Q: The target is Outer membrane protein beta-barrel domain-containing protein, with this sequence: MKRIIIFCAFLFGVNVSSAQNLGDVILGSDDASTLLQNYLSPAMKGLMSSMNGGWYSTAKTHKKLGFDITFGLNASFTPDKDKVFEFIADDYNFISLVDGGSTSIPTVLGKDNTNTAFNVSIPYQGGNFKSGTFELPGGIAKDLPASAVPAPFVQVGLGLPFKTTIKLRYVPKTGFASKVNANLIGVGLQHDLTQYLGLIGKLPFSVSLLGAYTSATIDYTIQNGDLSNQVSVTNGLAQFKVKTWTVQALGSLDFQIVTLYGGIGFNGGTSTFKVNGDYDLTYQEVSSSRLDQGTTNTESISDPISLKFKSTGTRATLGARLNLTFFKIFADYTLQEYNTATLGFAFSFR

The starting minibinder is: GIIIEIIKFFLELAQEAYKFFLRLYLRVLEELRRIDRRGRRDRRDRREERRELRFLALFYLIQAIGFAVTQIILKFALDFAEREERRRRRRRRR

Predicted complex (target, then binder):
Amino acid sequence: MKRIIIFCAFLFGVNVSSAQNLGDVILGSDDASTLLQNYLSPAMKGLMSSMNGGWYSTAKTHKKLGFDITFGLNASFTPDKDKVFEFIADDYNFISLVDGGSTSIPTVLGKDNTNTAFNVSIPYQGGNFKSGTFELPGGIAKDLPASAVPAPFVQVGLGLPFKTTIKLRYVPKTGFASKVNANLIGVGLQHDLTQYLGLIGKLPFSVSLLGAYTSATIDYTIQNGDLSNQVSVTNGLAQFKVKTWTVQALGSLDFQIVTLYGGIGFNGGTSTFKVNGDYDLTYQEVSSSRLDQGTTNTESISDPISLKFKSTGTRATLGARLNLTFFKIFADYTLQEYNTATLGFAFSFR
Amino acid sequence: GIIIEIIKFFLELAQEAYKFFLRLYLRVLEELRRIDRRGRRDRRDRREERRELRFLALFYLIQAIGFAVTQIILKFALDFAEREERRRRRRRRR
Repeated sequence: MKRIIIFCAFLFGVNVSSAQNLGDVILGSDDASTLLQNYLSPAMKGLMSSMNGGWYSTAKTHKKLGFDITFGLNASFTPDKDKVFEFIADDYNFISLVDGGSTSIPTVLGKDNTNTAFNVSIPYQGGNFKSGTFELPGGIAKDLPASAVPAPFVQVGLGLPFKTTIKLRYVPKTGFASKVNANLIGVGLQHDLTQYLGLIGKLPFSVSLLGAYTSATIDYTIQNGDLSNQVSVTNGLAQFKVKTWTVQALGSLDFQIVTLYGGIGFNGGTSTFKVNGDYDLTYQEVSSSRLDQGTTNTESISDPISLKFKSTGTRATLGARLNLTFFKIFADYTLQEYNTATLGFAFSFR
Repeated sequence: GIIIEIIKFFLELAQEAYKFFLRLYLRVLEELRRIDRRGRRDRRDRREERRELRFLALFYLIQAIGFAVTQIILKFALDFAEREERRRRRRRRR
């Protein structure tokens, strides 16, 4: 909860000390989107990597009407290069680093002990400038499980004819805390290829193909006072949408107590981060004229943030499963853009 | 040995997973308590919200218990692997 509030507060934490329109120009300009694109990109890549994990723990498919219920956690580890981003002044119209600041800025997945201060300078009549400062919060890696981007999952697999297993992931929309709603739906299909080989049934080796797709949405409702007393919010909403797919060729060696499994293939996905709603900033104008002192101004912006992220790449997975009758425990590691560890357990029949 | 390090790695991950889902479970219980304190207004919405939260609490609890069991199993596997390593070292010294 505090980290979601930190993301939203970042957007409206600009300390406007003396300038009209400063917040409106920043939120309405490409500068905010460019800064947030760099800052949030690793989180979206980590989520897309994590959400494609855990679809399988064997290359075998269920018999007709066989089924499983599987619970797991994917944990994606952020590459060191994505714990920071480089601030390139030419990419910004109004934002600059405070003097003495490092150009290597922590991302959302970087260290949490350093906020980065920025100057804002906007051209004003006759060569004058309106100026202010704001801070970009440090990262949240320390608050994450195993300092990794998590993607928990729950899925059901059901055996179909032709040695095919359909897999469904579902988390219903939840009213967890009055401000946060999350949902997830995914579908996967695993088809046995071993049945087409002439040596089928004589080897403990299995081969299959997997295709899977997942869509997740996380909504956070932004209300008056959540950002600051100076910001009034109407219909405020911060929304993350993540859509991922994967296509893999799977192999396994299925022994009675242990299964050794792996897969190779491709991942892809898109994600969006949007901040919607109407945001009214109220501040007092500071003037050189005593007659203008104390004038209250309100500036408005609608739907200030809309970011899009895309990732594609290859993956290779290796793992093992312990078979304890109908109870299974599995673990794997996937080499991909964000390397991912997966751990889970399942109740599996037939 | 490398097998011992792999088991230690996933044992830590199982512990972190247990903590993660236990915290989520406790948060849902707190939200359920908060709903029960609301009055009689919006009884239909409150009933649906309570049902959804109870379902979510069950899922988080199952996961917390499952990863606790996973920890126990991995601890047994680690103990076995460490005993085998000590036995191999003694044979080499003879």

A: All structures and binding outcomes here are computational estimates, and none has been measured.

Q: The first round makes the replacements F9->L and L13->Q in the binder's first helix. How does it fare?

A: It is a large predicted loss. In the starting design, F9 rests against the target's F77 and A341, and L13 against the target's A341 and L343. The variant cannot be placed on the target with confidence, so its contacts are unknown. Shrinking an aromatic side chain and putting a polar amide beside a nonpolar patch could each be costly, but their effects cannot be separated. The starting design remains the reference.

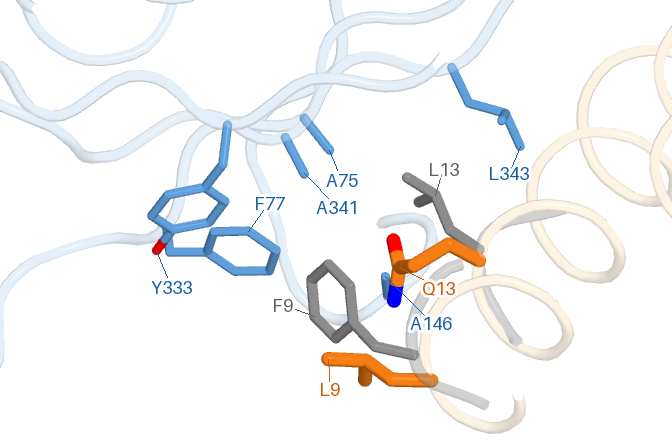
F9->L and L13->Q overlaid on the reference pose near the target's F77, A341 and L343, with old side chains in gray, new ones in orange and target residues in blue. Dashes in these pictures mark polar contacts in a single prediction; a bond that most other predictions lack is treated as absent in the text.

Q: What about E16->L, further along the same helix?

A: Predicted binding is weaker, and the reference stays. The binder's E16 lies against A146 in a target loop, and leucine touches the same residue. The replacement gives up a charge without finding a new partner. Glutamate may suit a partly exposed position better, but the contacts alone do not explain the loss.

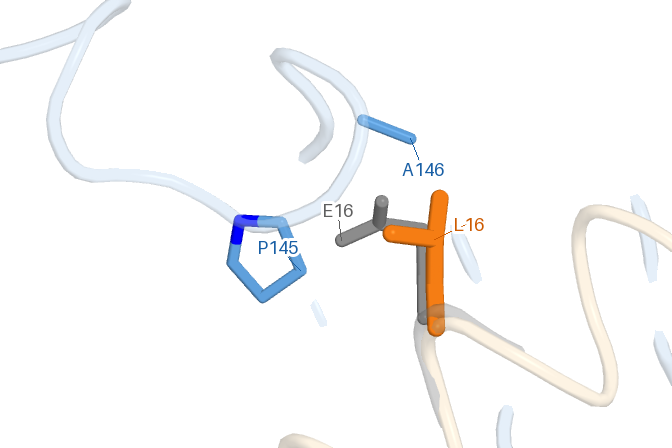
E16->L beside the target's P145 and A146.

Q: How does F9->I do together with L53->N in the second helix?

A: The pair is far inferior by the score and is dropped. Isoleucine at binder position 9 has no consistent contact, where phenylalanine reached the target's F77 and A341. The binder's L53 only grazed the target's G175 and F176, and asparagine does not keep even that. The binder's E16 also comes away from the target's A146. A shorter, beta-branched side chain may be unable to span the gap that the ring filled, though the second replacement could share the blame.

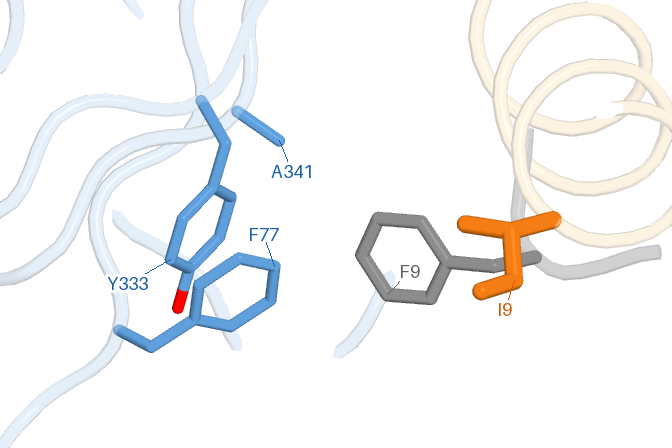
F9->I near the target's F77, Y333 and A341.

Q: What happens with L56->T and I62->H, both in the second helix?

A: The modelled interaction gets weaker, so neither is kept. The binder's L56 lay across the target's T174 and F176, while the smaller threonine retains only T174. The binder's I62 nestled against the target's F71 and F345, while histidine merely brushes F345. Elsewhere, the binder's L24 picks up the target's F176 and the binder's F59 meets the target's P172, apparently without making up the difference. Both replacements put polar groups where hydrocarbon met aromatic rings, and either could be responsible.

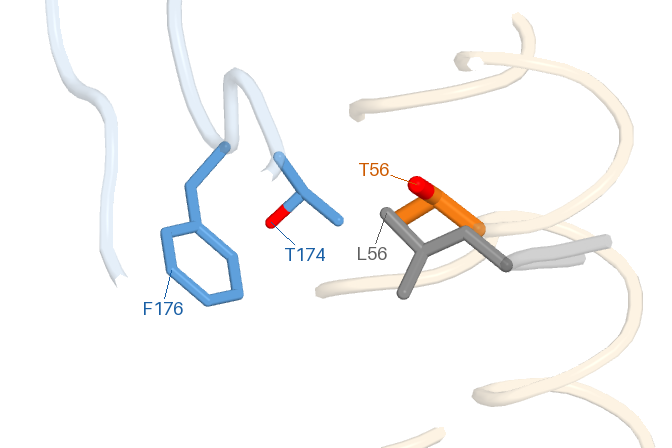
L56->T with the target's T174 and F176.

Q: Next come E16->I and F59->M. What is the result?

A: They are expected to hurt a great deal, and the reference is unchanged. Beforehand, the binder's E16 touched the target's A146, and the binder's F59 had only a glancing contact with the target's F71. Afterwards there is no reliable binding arrangement to inspect. Isoleucine is less favorable in a helix than glutamate, and methionine is more flexible than phenylalanine, but those modest old contacts do not account for so large a drop.

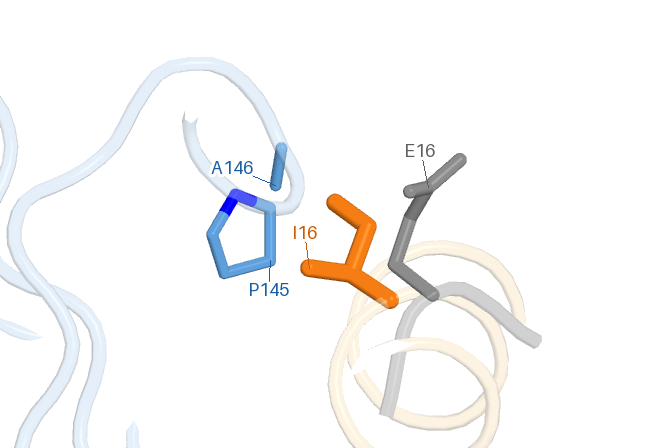
E16->I superimposed on the reference pose, beside the target's P145 and A146.

Q: What does I62->R do by itself?

A: Predicted binding is much weaker, so isoleucine stays. The binder's I62 sits against the rings of the target's F71 and F345, and with arginine the position of the whole binder becomes uncertain. This single replacement shows that the position matters. The likely reason is that a long, charged side chain is hard to accommodate on a greasy surface with little to satisfy its hydrogen bonding.

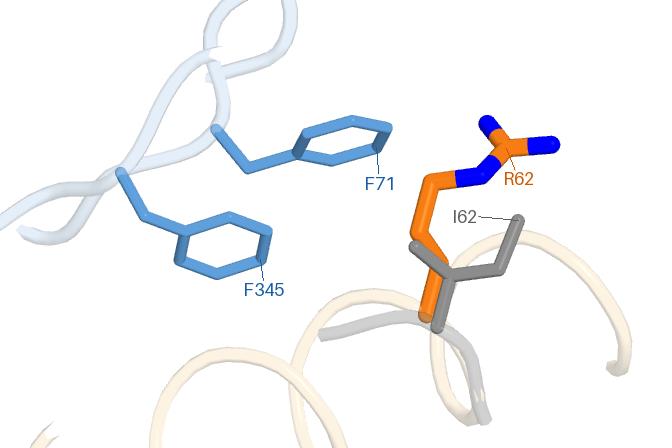
I62->R overlaid on the reference pose, next to the target's F71 and F345.

Q: And F21->W with E31->I, in the first helix?

A: That combination is a predicted loss and is set aside. Tryptophan at binder position 21 meets the target's P152, as phenylalanine did. Isoleucine at 31 loses the faint contact that glutamate had with the target's A177. Further back along the helix, the binder's L13, E16 and F20 part from the target's A341, A146 and P145, respectively. The bulkier ring might be nudging the helix away, although it is not tested alone.

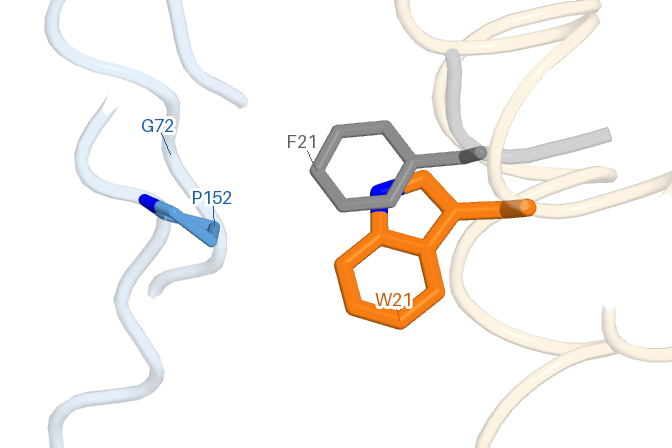
F21->W near the target's G72 and P152.

Q: How do I62->A and F67->Y compare with the reference?

A: The variant is inferior by the score, and the reference holds. Alanine at binder position 62 no longer reaches the target's F71 and F345. The binder's F67 lay over the target's G72, L343, G344 and F345. Tyrosine still leans on L343 and F345, and it hydrogen bonds to the backbone of the target's L73 and L343. The binder's F55 also loses the target's P172. The new hydrogen bonds may fail to repay the lost nonpolar contact, but tyrosine's own effect remains unknown.

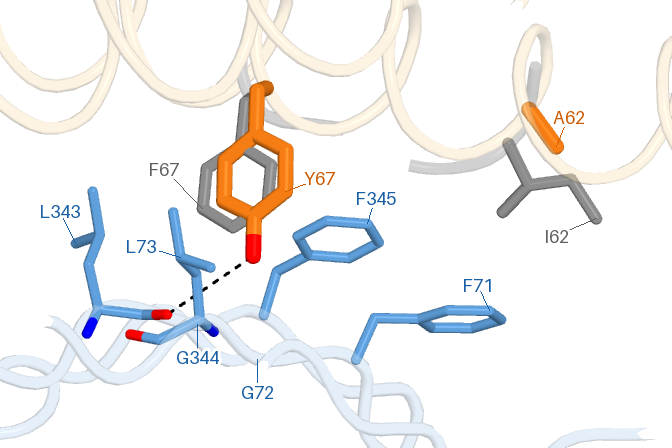
F67->Y and I62->A among the target's F71, G72, L73, L343, G344 and F345.

Q: What comes of F10->W in the first helix and A77->L in the second?

A: The modelled interaction gets stronger, and this design becomes the reference with both replacements. The binder's F10 covered the target's A331 and D332. Tryptophan keeps those and extends onto the neighboring strand at A341, T342 and L343. Its broad ring plausibly suits a sheet surface where small alanines leave room. Binder position 77 makes no lasting target contact as either alanine or leucine. The contacts therefore point toward tryptophan, but leucine could contribute indirectly, perhaps by steadying the binder's fold.

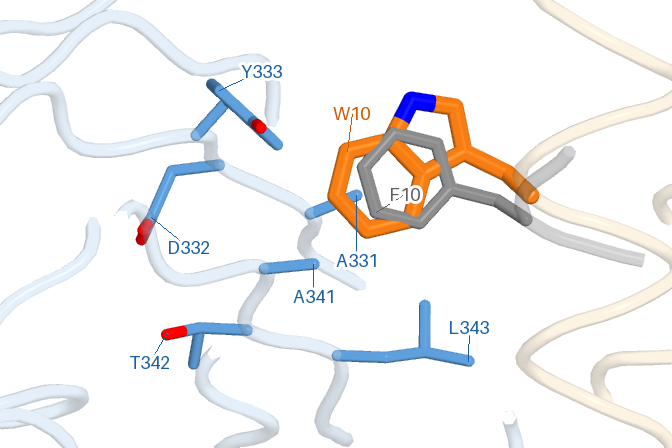
F10->W against the target's A331, D332, A341, T342 and L343.

Q: Starting from that reference, what does E31->D do?

A: Predicted binding is essentially unchanged, and glutamate is retained. The binder's E31 skims the target's F176 and A177, while the shorter aspartate skims only F176. The binder's L56 also loses its contact with that phenylalanine. The charge is preserved and the position is peripheral, which probably explains the tolerance.

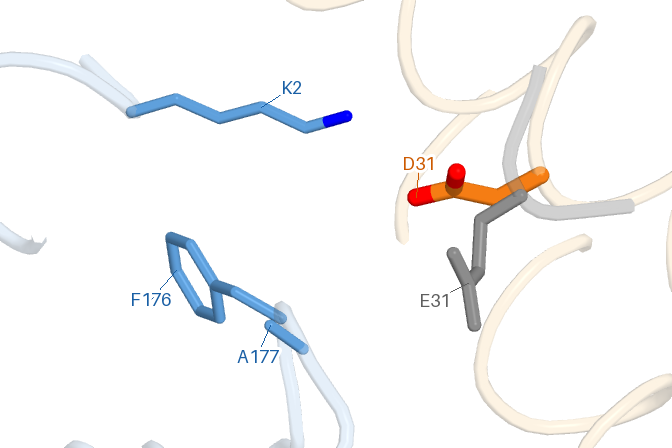
E31->D near the target's F176 and A177.

Q: What about L13->N combined with F21->L?

A: This is far inferior by the score, so both are discarded. In the current reference, the binder's L13 lightly touches the target's A75, A146, A341 and L343, and the binder's F21 presses on the target's L73 and P152. No dependable placement emerges for the variant. As in the first round, a polar amide at 13 accompanies the loss of an aromatic ring. That suggests the first helix needs its nonpolar face, without showing which replacement matters more.

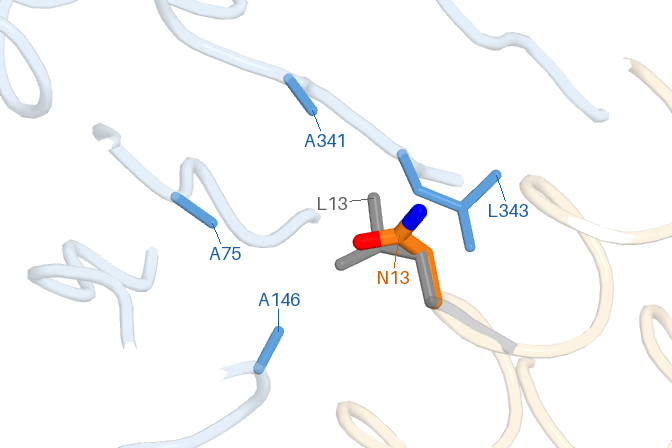
L13->N laid onto the reference pose, near the target's A75, A146, A341 and L343.

Q: How does F67->I fare alone?

A: It is about level with the reference by the score and is not adopted. The binder's F67 spread over the target's G72, L343, G344 and F345, whereas isoleucine just brushes F345. The binder's F20 and T70 also lose the target's P152 and L343, respectively. Meanwhile, the binder's Q63 gains a hydrogen bond to the backbone of the target's F153. That bond may compensate, but the ring evidently matters less in the predictions than its contacts would suggest.

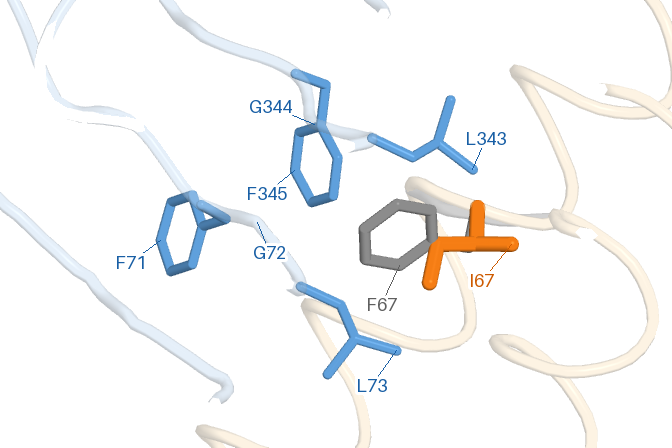
F67->I beside the target's G72, L343, G344 and F345.

Q: And Q63->H, in the second helix?

A: It brings a predicted gain and becomes the reference. The binder's Q63 rested on the target's F71. Histidine keeps that contact and adds a hydrogen bond to the backbone of the target's F153. The binder's F67 now also reaches the target's L73, while the binder's F20 loses the target's P152. Histidine probably fits because its flat ring can lie against an aromatic residue while holding a nitrogen toward the backbone. As the only replacement in this round, it can take the credit.

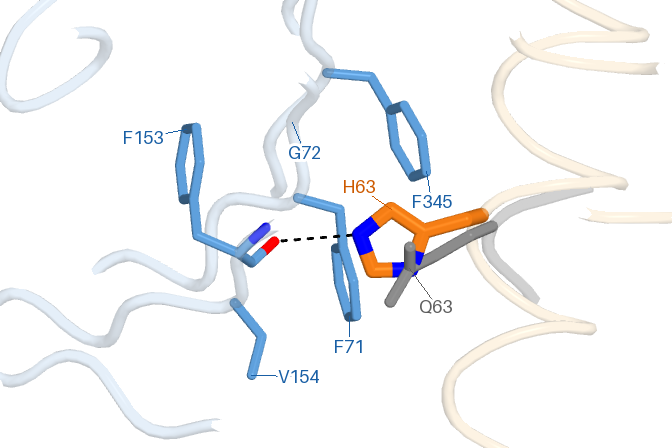
Q63->H with the target's F71, G72, F153, V154 and F345.

Q: Which design is best overall?

A: The one carrying F10->W, A77->L and Q63->H. Its predicted binding is much stronger than the starting design's, and its interface is modelled with confidence. Its sequence is: GIIIEIIKFWLELAQEAYKFFLRLYLRVLEELRRIDRRGRRDRRDRREERRELRFLALFYLIHAIGFAVTQIILKFLLDFAEREERRRRRRRRR

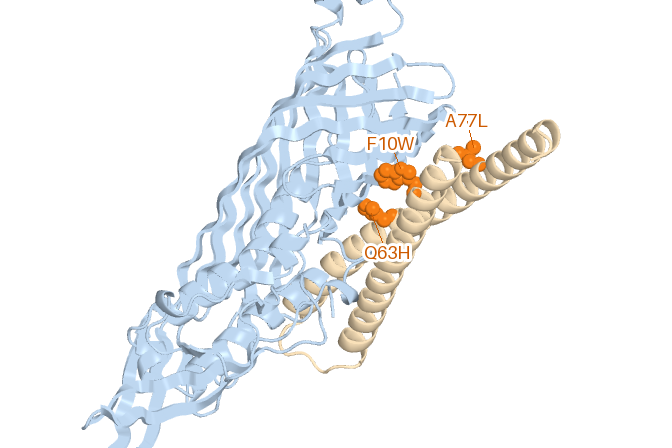
The whole final complex, with the target in pale blue, the binder in pale orange and side chains that differ from the start as orange spheres.

Q: What does this target want from a binder?

A: The predictions favor two helices laying mostly nonpolar side chains across the target's strands and adjoining loops. On the first helix, that means a broad aromatic at 10 over the target's A331, D332 and A341 to L343, though tryptophan is only tried alongside leucine at 77. It also means keeping the binder's F9, L13 and F21, again on evidence from paired replacements. Glutamate is preferred to leucine at 16.

On the second helix, the predictions favor isoleucine at 62 against the target's F71 and F345, and histidine at 63 to combine ring contact with a bond to the target's F153 backbone. The binder's F55, L56 and F59 cover the target's P172, T174, F153 and V154, while the binder's V69, T70 and I73 meet the target's F327, L343 and I329. Binder position 67 tolerates isoleucine, and 31 tolerates aspartate.

The clearest thing to avoid is arginine at 62. Designs that shrink the binder's nonpolar side chains at 9, 13, 21, 56 or 62, or make them polar, also have weaker predicted binding.